Side-chain replacements in a minibinder against a Rhodobacterales thioesterase domain-containing protein

The target is a thioesterase domain-containing protein from Rhodobacterales.

Target sequence: MPSAPQPDRLPVAPVSAEEVERNGSGAQALIGYHLDLTGADGAGRVILDIEDRHLNRHGSLHGGIVAMMLDAAGGFAVSRASEGEGLPNVATVSLNTNYVAPARGGHRVTAVGHVTGGGRKVVFASAQLLDQDGTLLATASGVFRCIRA

Starting binder sequence: MLLELLKSLSDESVVQLFETAIVGIREGQSKEEIVDELMEYKDFNKEVQDLFKEYGLTTDEKQKEFFRDLVDFVKENMKPDSTGEDILEILKNN

Predicted complex (target, then binder):
Amino acid sequence: MPSAPQPDRLPVAPVSAEEVERNGSGAQALIGYHLDLTGADGAGRVILDIEDRHLNRHGSLHGGIVAMMLDAAGGFAVSRASEGEGLPNVATVSLNTNYVAPARGGHRVTAVGHVTGGGRKVVFASAQLLDQDGTLLATASGVFRCIRA
Amino acid sequence: MLLELLKSLSDESVVQLFETAIVGIREGQSKEEIVDELMEYKDFNKEVQDLFKEYGLTTDEKQKEFFRDLVDFVKENMKPDSTGEDILEILKNN
Repeated sequence: MPSAPQPDRLPVAPVSAEEVERNGSGAQALIGYHLDLTGADGAGRVILDIEDRHLNRHGSLHGGIVAMMLDAAGGFAVSRASEGEGLPNVATVSLNTNYVAPARGGHRVTAVGHVTGGGRKVVFASAQLLDQDGTLLATASGVFRCIRA
Repeated sequence: MLLELLKSLSDESVVQLFETAIVGIREGQSKEEIVDELMEYKDFNKEVQDLFKEYGLTTDEKQKEFFRDLVDFVKENMKPDSTGEDILEILKNN
């Protein structure tokens, strides 16, 4: 294990659009969310323009999609913070979600994830889902496992 | 010394220590592998470092001995679906 001089994981470099495209997934393609991994704060941002296909039968963003977005936001924050080139694979160990308010069709929502602790292999992150007005819609806390190739 | 130090840490740090151990146990890692992961966690947590210094756990050997006791505590108290919060609750009741 290298002797790292820095006590935390910030700052992190922006991830290029080409790197983001290489790290797309079938779930991303199916649901239609987009990634923004350019922030200097090291956040994982997952953005969705809510369409009818995302709604539960009561007209709100499906809770499973909310969880998927929070999971991806936390996981990409962890991946960005990991040493090495590219975006290392990260597996979700656990994700605990709290649903605060419903999200409406036709709105843009963003899940914002941040590393909150951990070592190099087991890493902790939180995430918040916000609408375009900054209204808090949901939160999560998660435990992630960094996987080295 | 295990319980005394753990009760002096923030709940967040204790939960994260317990979650780190739980992950290793579920993956079938050896006790020493889990201890190595906990040592790495400690390198990124100043609160744990400061309390180790305060309690005289100033060598790797003493710190690893503490973490072996932590792993044993988690193994003795966890169920298959336990979280770090569940183990923290057990700690608080002792």

All structures and effects on binding described here are computed predictions, not laboratory measurements.

(1) The first candidate carries E37R in helix 3 of the binder, where Glu37 rests against target Lys121 and hydrogen-bonds to the backbone of Lys121 and Val122. It is a much poorer predicted binder than the starting design and is set aside. No reliable bound arrangement emerges. Arginine probably cannot take over the hydrogen bonds of the carboxylate, and it brings positive charge to an already basic target loop.

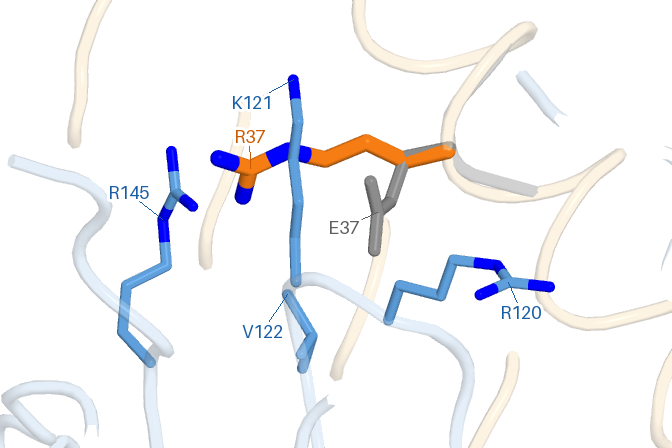
Replacement E37R, overlaid on the earlier design's pose, with the old side chain in gray, the new one in orange and target Arg120, Lys121, Val122 and Arg145 in blue. Each close-up shows one of several predicted models, with close polar atoms joined by dashes; the text follows the consensus of the predictions, so the two can differ.

(2) E37I exchanges the same glutamate, with its bonds to the target backbone, for a branched hydrocarbon side chain. The calculation disfavors it, and the starting design stays. The binder's placement is uncertain, but isoleucine offers neither a negative charge nor a side-chain hydrogen-bond acceptor. Its penalty may be smaller than that of arginine because it adds no charge repulsion.

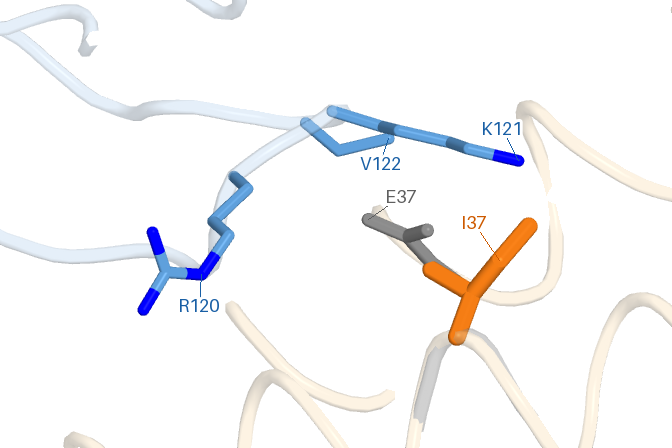
E37I, overlaid on the earlier design's pose, with target Arg120, Lys121 and Val122.

(3) In binder helix 2, E27W replaces a glutamate that lies against target Arg145 and forms a salt bridge with it. The replacement is predicted to be deleterious relative to the starting design and is not kept. With no dependable model of the complex, the likeliest inference is that a bulky, neutral indole cannot make up for the lost charge pair.

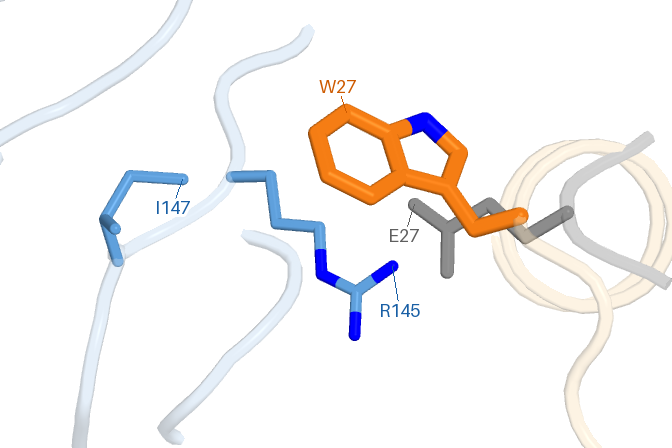
E27W with target Arg145 and Ile147.

(4) E37D shortens by one methylene the binder side chain that reaches the backbone of target Lys121 and Val122. The predicted effect is neutral, so the starting design remains the best design so far. Asp37 lacks the backbone hydrogen bonds but touches Lys121 and forms a salt bridge with it, while binder Gln29 gains a hydrogen bond to the same lysine. One set of polar contacts appears to compensate for another, suggesting that charge matters more here than length.

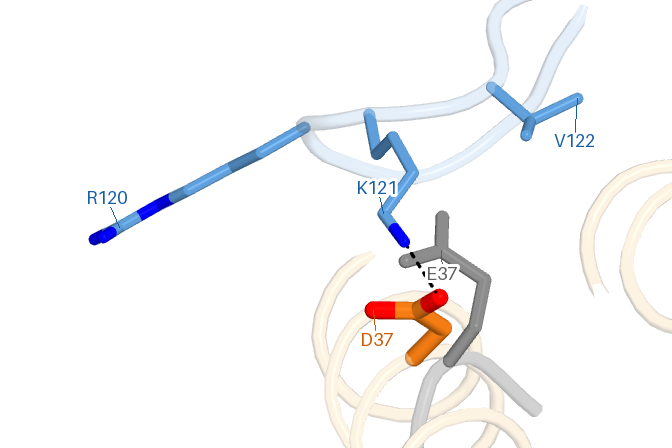
E37D with target Arg120, Lys121 and Val122.

(5) E40D shortens another acid in helix 3, Glu40, which leans on target Arg120 and pairs with its charge. This candidate is a much better predicted binder and becomes the best design so far, so later candidates inherit Asp40. The aspartate keeps both interactions, adds contact with target Gly119 and hydrogen-bonds to the Arg120 backbone. Elsewhere, binder Tyr41 reaches target Phe124, and binder Glu37 trades its backbone hydrogen bonds for a salt bridge with target Arg145. The shorter acid seems to fit the loop more closely, although the neighboring adjustments may also contribute.

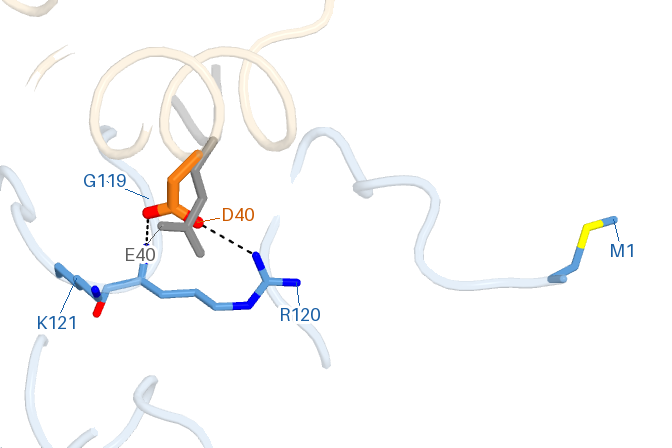
E40D with target Met1, Gly119, Arg120 and Lys121.

(6) Y41L puts leucine in place of the helix 3 tyrosine that now contacts target Gly118 and Phe124. The result is a poorer predicted binder than the E40D design, and Tyr41 is retained. Leu41 still meets Gly118 but not Phe124, and binder Glu37 gives up its salt bridge with target Arg145 while regaining a hydrogen bond to the Val122 backbone. A flat aromatic ring plausibly covers this glycine-rich surface better than a shorter, branched chain.

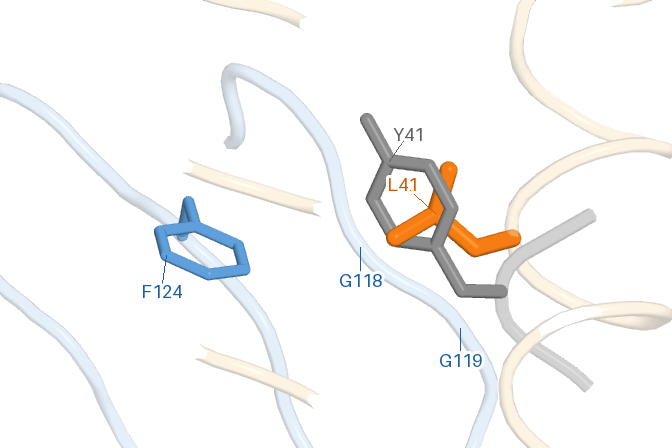
Y41L with target Gly118, Gly119 and Phe124.

(7) E37K reverses the charge of binder Glu37, which in the best design so far touches target Lys121 and forms an ion pair with Arg145. It is strongly disfavored by the calculation and is dropped. The binder cannot be placed with confidence. As with arginine, repulsion from the nearby basic residues of the target is the likely cause, consistent with the order seen at this position: acids first, isoleucine next and bases last.

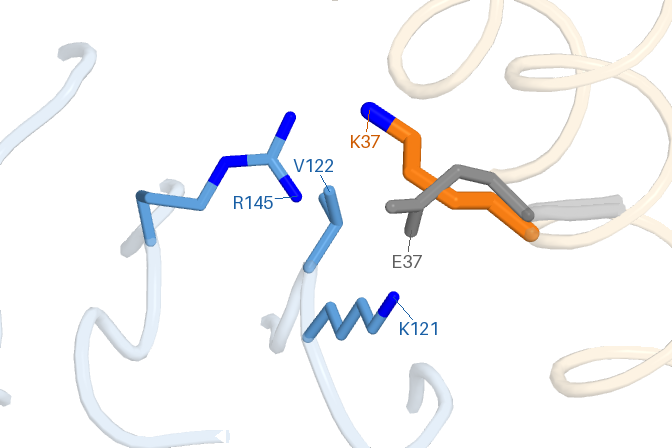
E37K, overlaid on the earlier design's pose, with target Lys121, Val122 and Arg145.

(8) Q16F introduces an aromatic ring into binder helix 2, where Gln16 sits against target Phe124. This replacement is predicted to be highly deleterious, and the E40D design stands. The calculation yields no trustworthy complex. The rigid ring may not fit the space that glutamine occupies, or the polar amide itself may be needed.

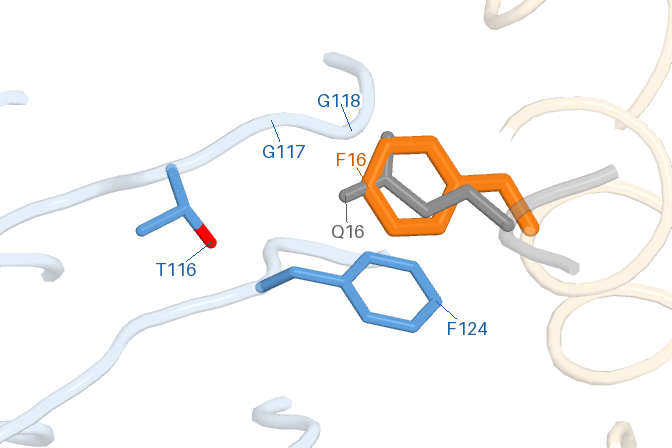
Q16F with target Thr116, Gly117, Gly118 and Phe124.

(9) Q16A trims the same glutamine, the neighbor of target Phe124, to a methyl group. The candidate is a far poorer predicted binder than the best design so far and is not carried forward. Ala16 still touches Phe124, but binder Tyr41 loses its contact with that ring, while binder Val23 picks up target Val93. Excess bulk therefore cannot be the only concern at position 16; glutamine may help organize the packing around Phe124.

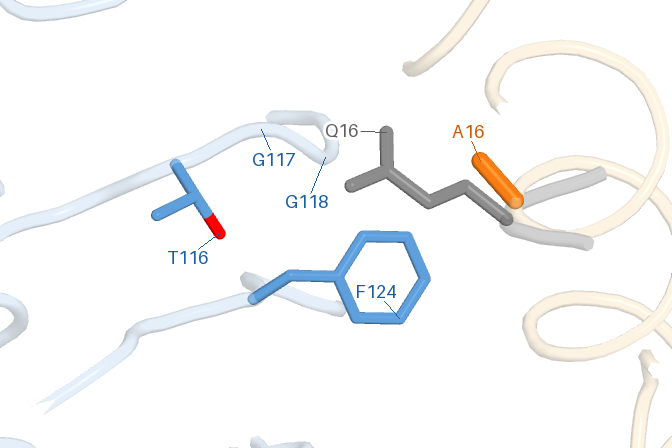
Q16A with target Thr116, Gly117, Gly118 and Phe124.

(10) V23Q places a longer, polar side chain in helix 2, where binder Val23 meets target Val122. The calculation heavily disfavors it against the E40D design, so valine stays. Gln23 contacts target Val93 instead of Val122. Binder Glu19 also gains contact with target Val143, and binder Phe44 forms a backbone hydrogen bond with target Gln6. These additions apparently do not offset the loss of a nonpolar contact between two valines.

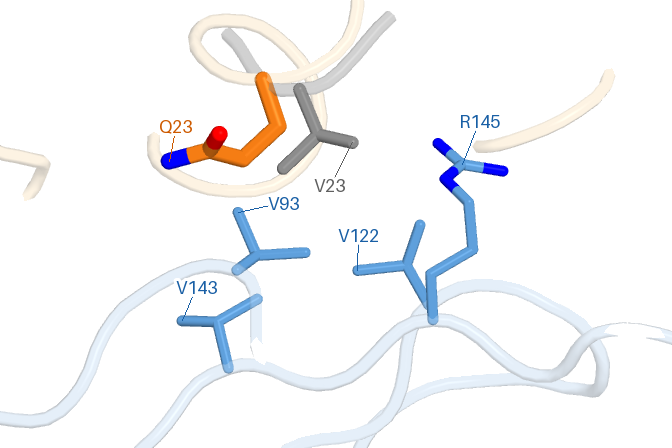
V23Q with target Val93, Val122, Val143 and Arg145.

(11) Q16L swaps the binder glutamine beside target Phe124 for a nonpolar residue of similar size. A strongly deleterious effect is predicted, leaving the best design so far unchanged. No well-defined binding mode is found. Since small, medium and large nonpolar residues all fare badly, the polarity or shape of glutamine probably matters, although its modelled contacts do not show how.

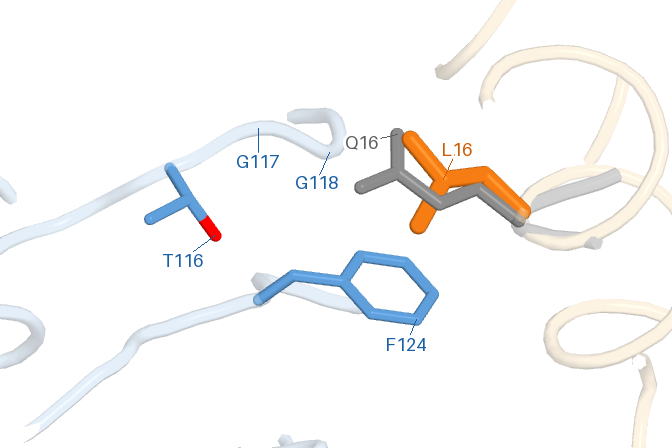
Q16L with target Thr116, Gly117, Gly118 and Phe124.

(12) Y41D substitutes a short acid for the binder ring that spans target Gly118 and Phe124. Compared with the E40D design, this is a much poorer predicted binder, and it is discarded. Its contacts are too uncertain to describe. Aspartate presumably forfeits even the nonpolar packing that leucine preserves, and it puts a charge against an uncharged patch of the target.

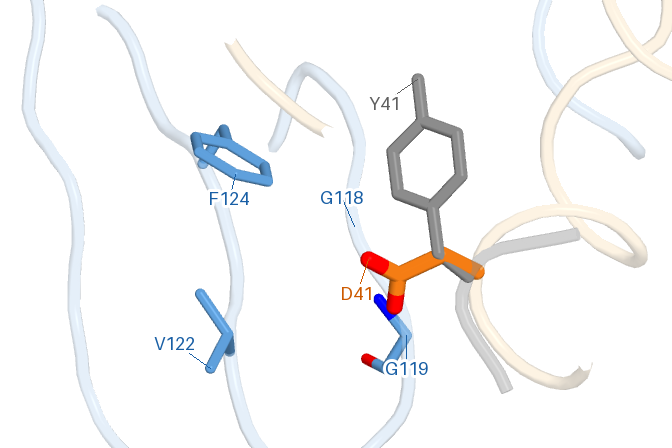
Y41D with target Gly118, Gly119, Val122 and Phe124.

(13) G24L adds a side chain in helix 2 at binder Gly24, which has no consistent contact with the target. The replacement is strongly favored by the calculation and joins E40D in the best design so far. Leu24 settles against target Val122, as does binder Thr20. Binder Glu19 gains contact with target Val143, and binder Gln29 hydrogen-bonds to target Lys121. In exchange, Glu37 loses its salt bridge with target Arg145, and Asp40 loses its contact with target Gly119 and its bond to the Arg120 backbone. Fuller burial of Val122 likely outweighs these losses, and replacing glycine may also steady the helix.

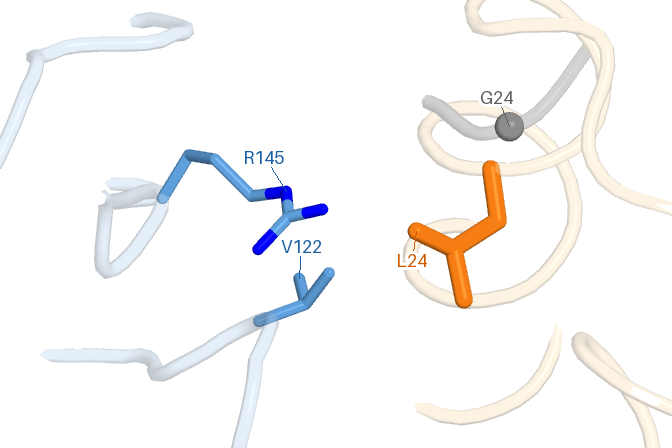
G24L with target Val122 and Arg145.

(14) E19Y replaces the helix 2 glutamate that lies across target Phe124 and Val143. The calculation neither favors nor disfavors it relative to the design with E40D and G24L, so Glu19 is kept. Tyr19 preserves both contacts and adds a hydrogen bond to target Ser94. That bond may bring little net gain because it displaces similar bonds to water.

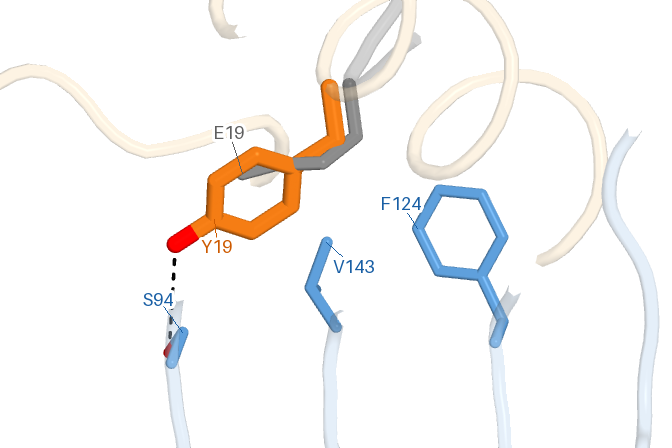
E19Y with target Ser94, Phe124 and Val143.

(15) E19D keeps the charge of binder Glu19 but shortens its reach toward target Phe124 and Val143. It is predicted to be neutral and is not adopted. Asp19 touches Phe124 alone. Together with the tyrosine result, this suggests that position 19 tolerates varied side chains and that its contact with Val143 is dispensable.

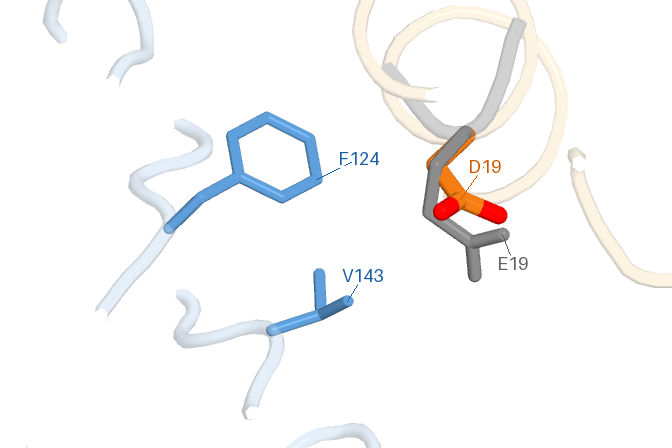
E19D with target Phe124 and Val143.

The best design overall carries E40D and G24L. It is a much better predicted binder than the starting design, and its interface is modelled with confidence.

Final binder sequence: MLLELLKSLSDESVVQLFETAIVLIREGQSKEEIVDELMDYKDFNKEVQDLFKEYGLTTDEKQKEFFRDLVDFVKENMKPDSTGEDILEILKNN

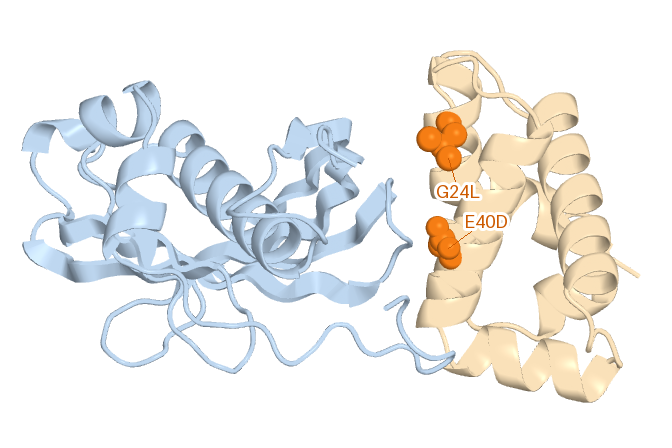
The final complex, with the target in pale blue, the binder in pale orange and the side chains introduced by G24L and E40D as orange spheres.

The predictions favor a binder that covers the nonpolar strand residues of this target and presents acids to the adjacent basic loop. On helix 2, Thr20, Val23 and Leu24 surround target Val122, with hydrophobic side chains preferred at positions 23 and 24. Glutamine is preferred at position 16, against target Phe124, and glutamate at position 27, opposite target Arg145. Position 19 accepts glutamate, aspartate or tyrosine.

On helix 3, the predictions favor either acid at position 37; in the final model, Glu37 hydrogen-bonds to the backbone of target Arg120, Lys121 and Val122. They also favor the shorter aspartate at position 40, paired with target Arg120, and tyrosine at position 41, over target Gly118. Binder Gln29 bonds to target Lys121, and binder Phe44 contacts target Arg9, Gly119 and Arg120, but neither position is varied here. The replacements to avoid, by these predictions, are a base or isoleucine at 37, nonpolar residues at 16, glutamine at 23, tryptophan at 27, and leucine or especially aspartate at 41.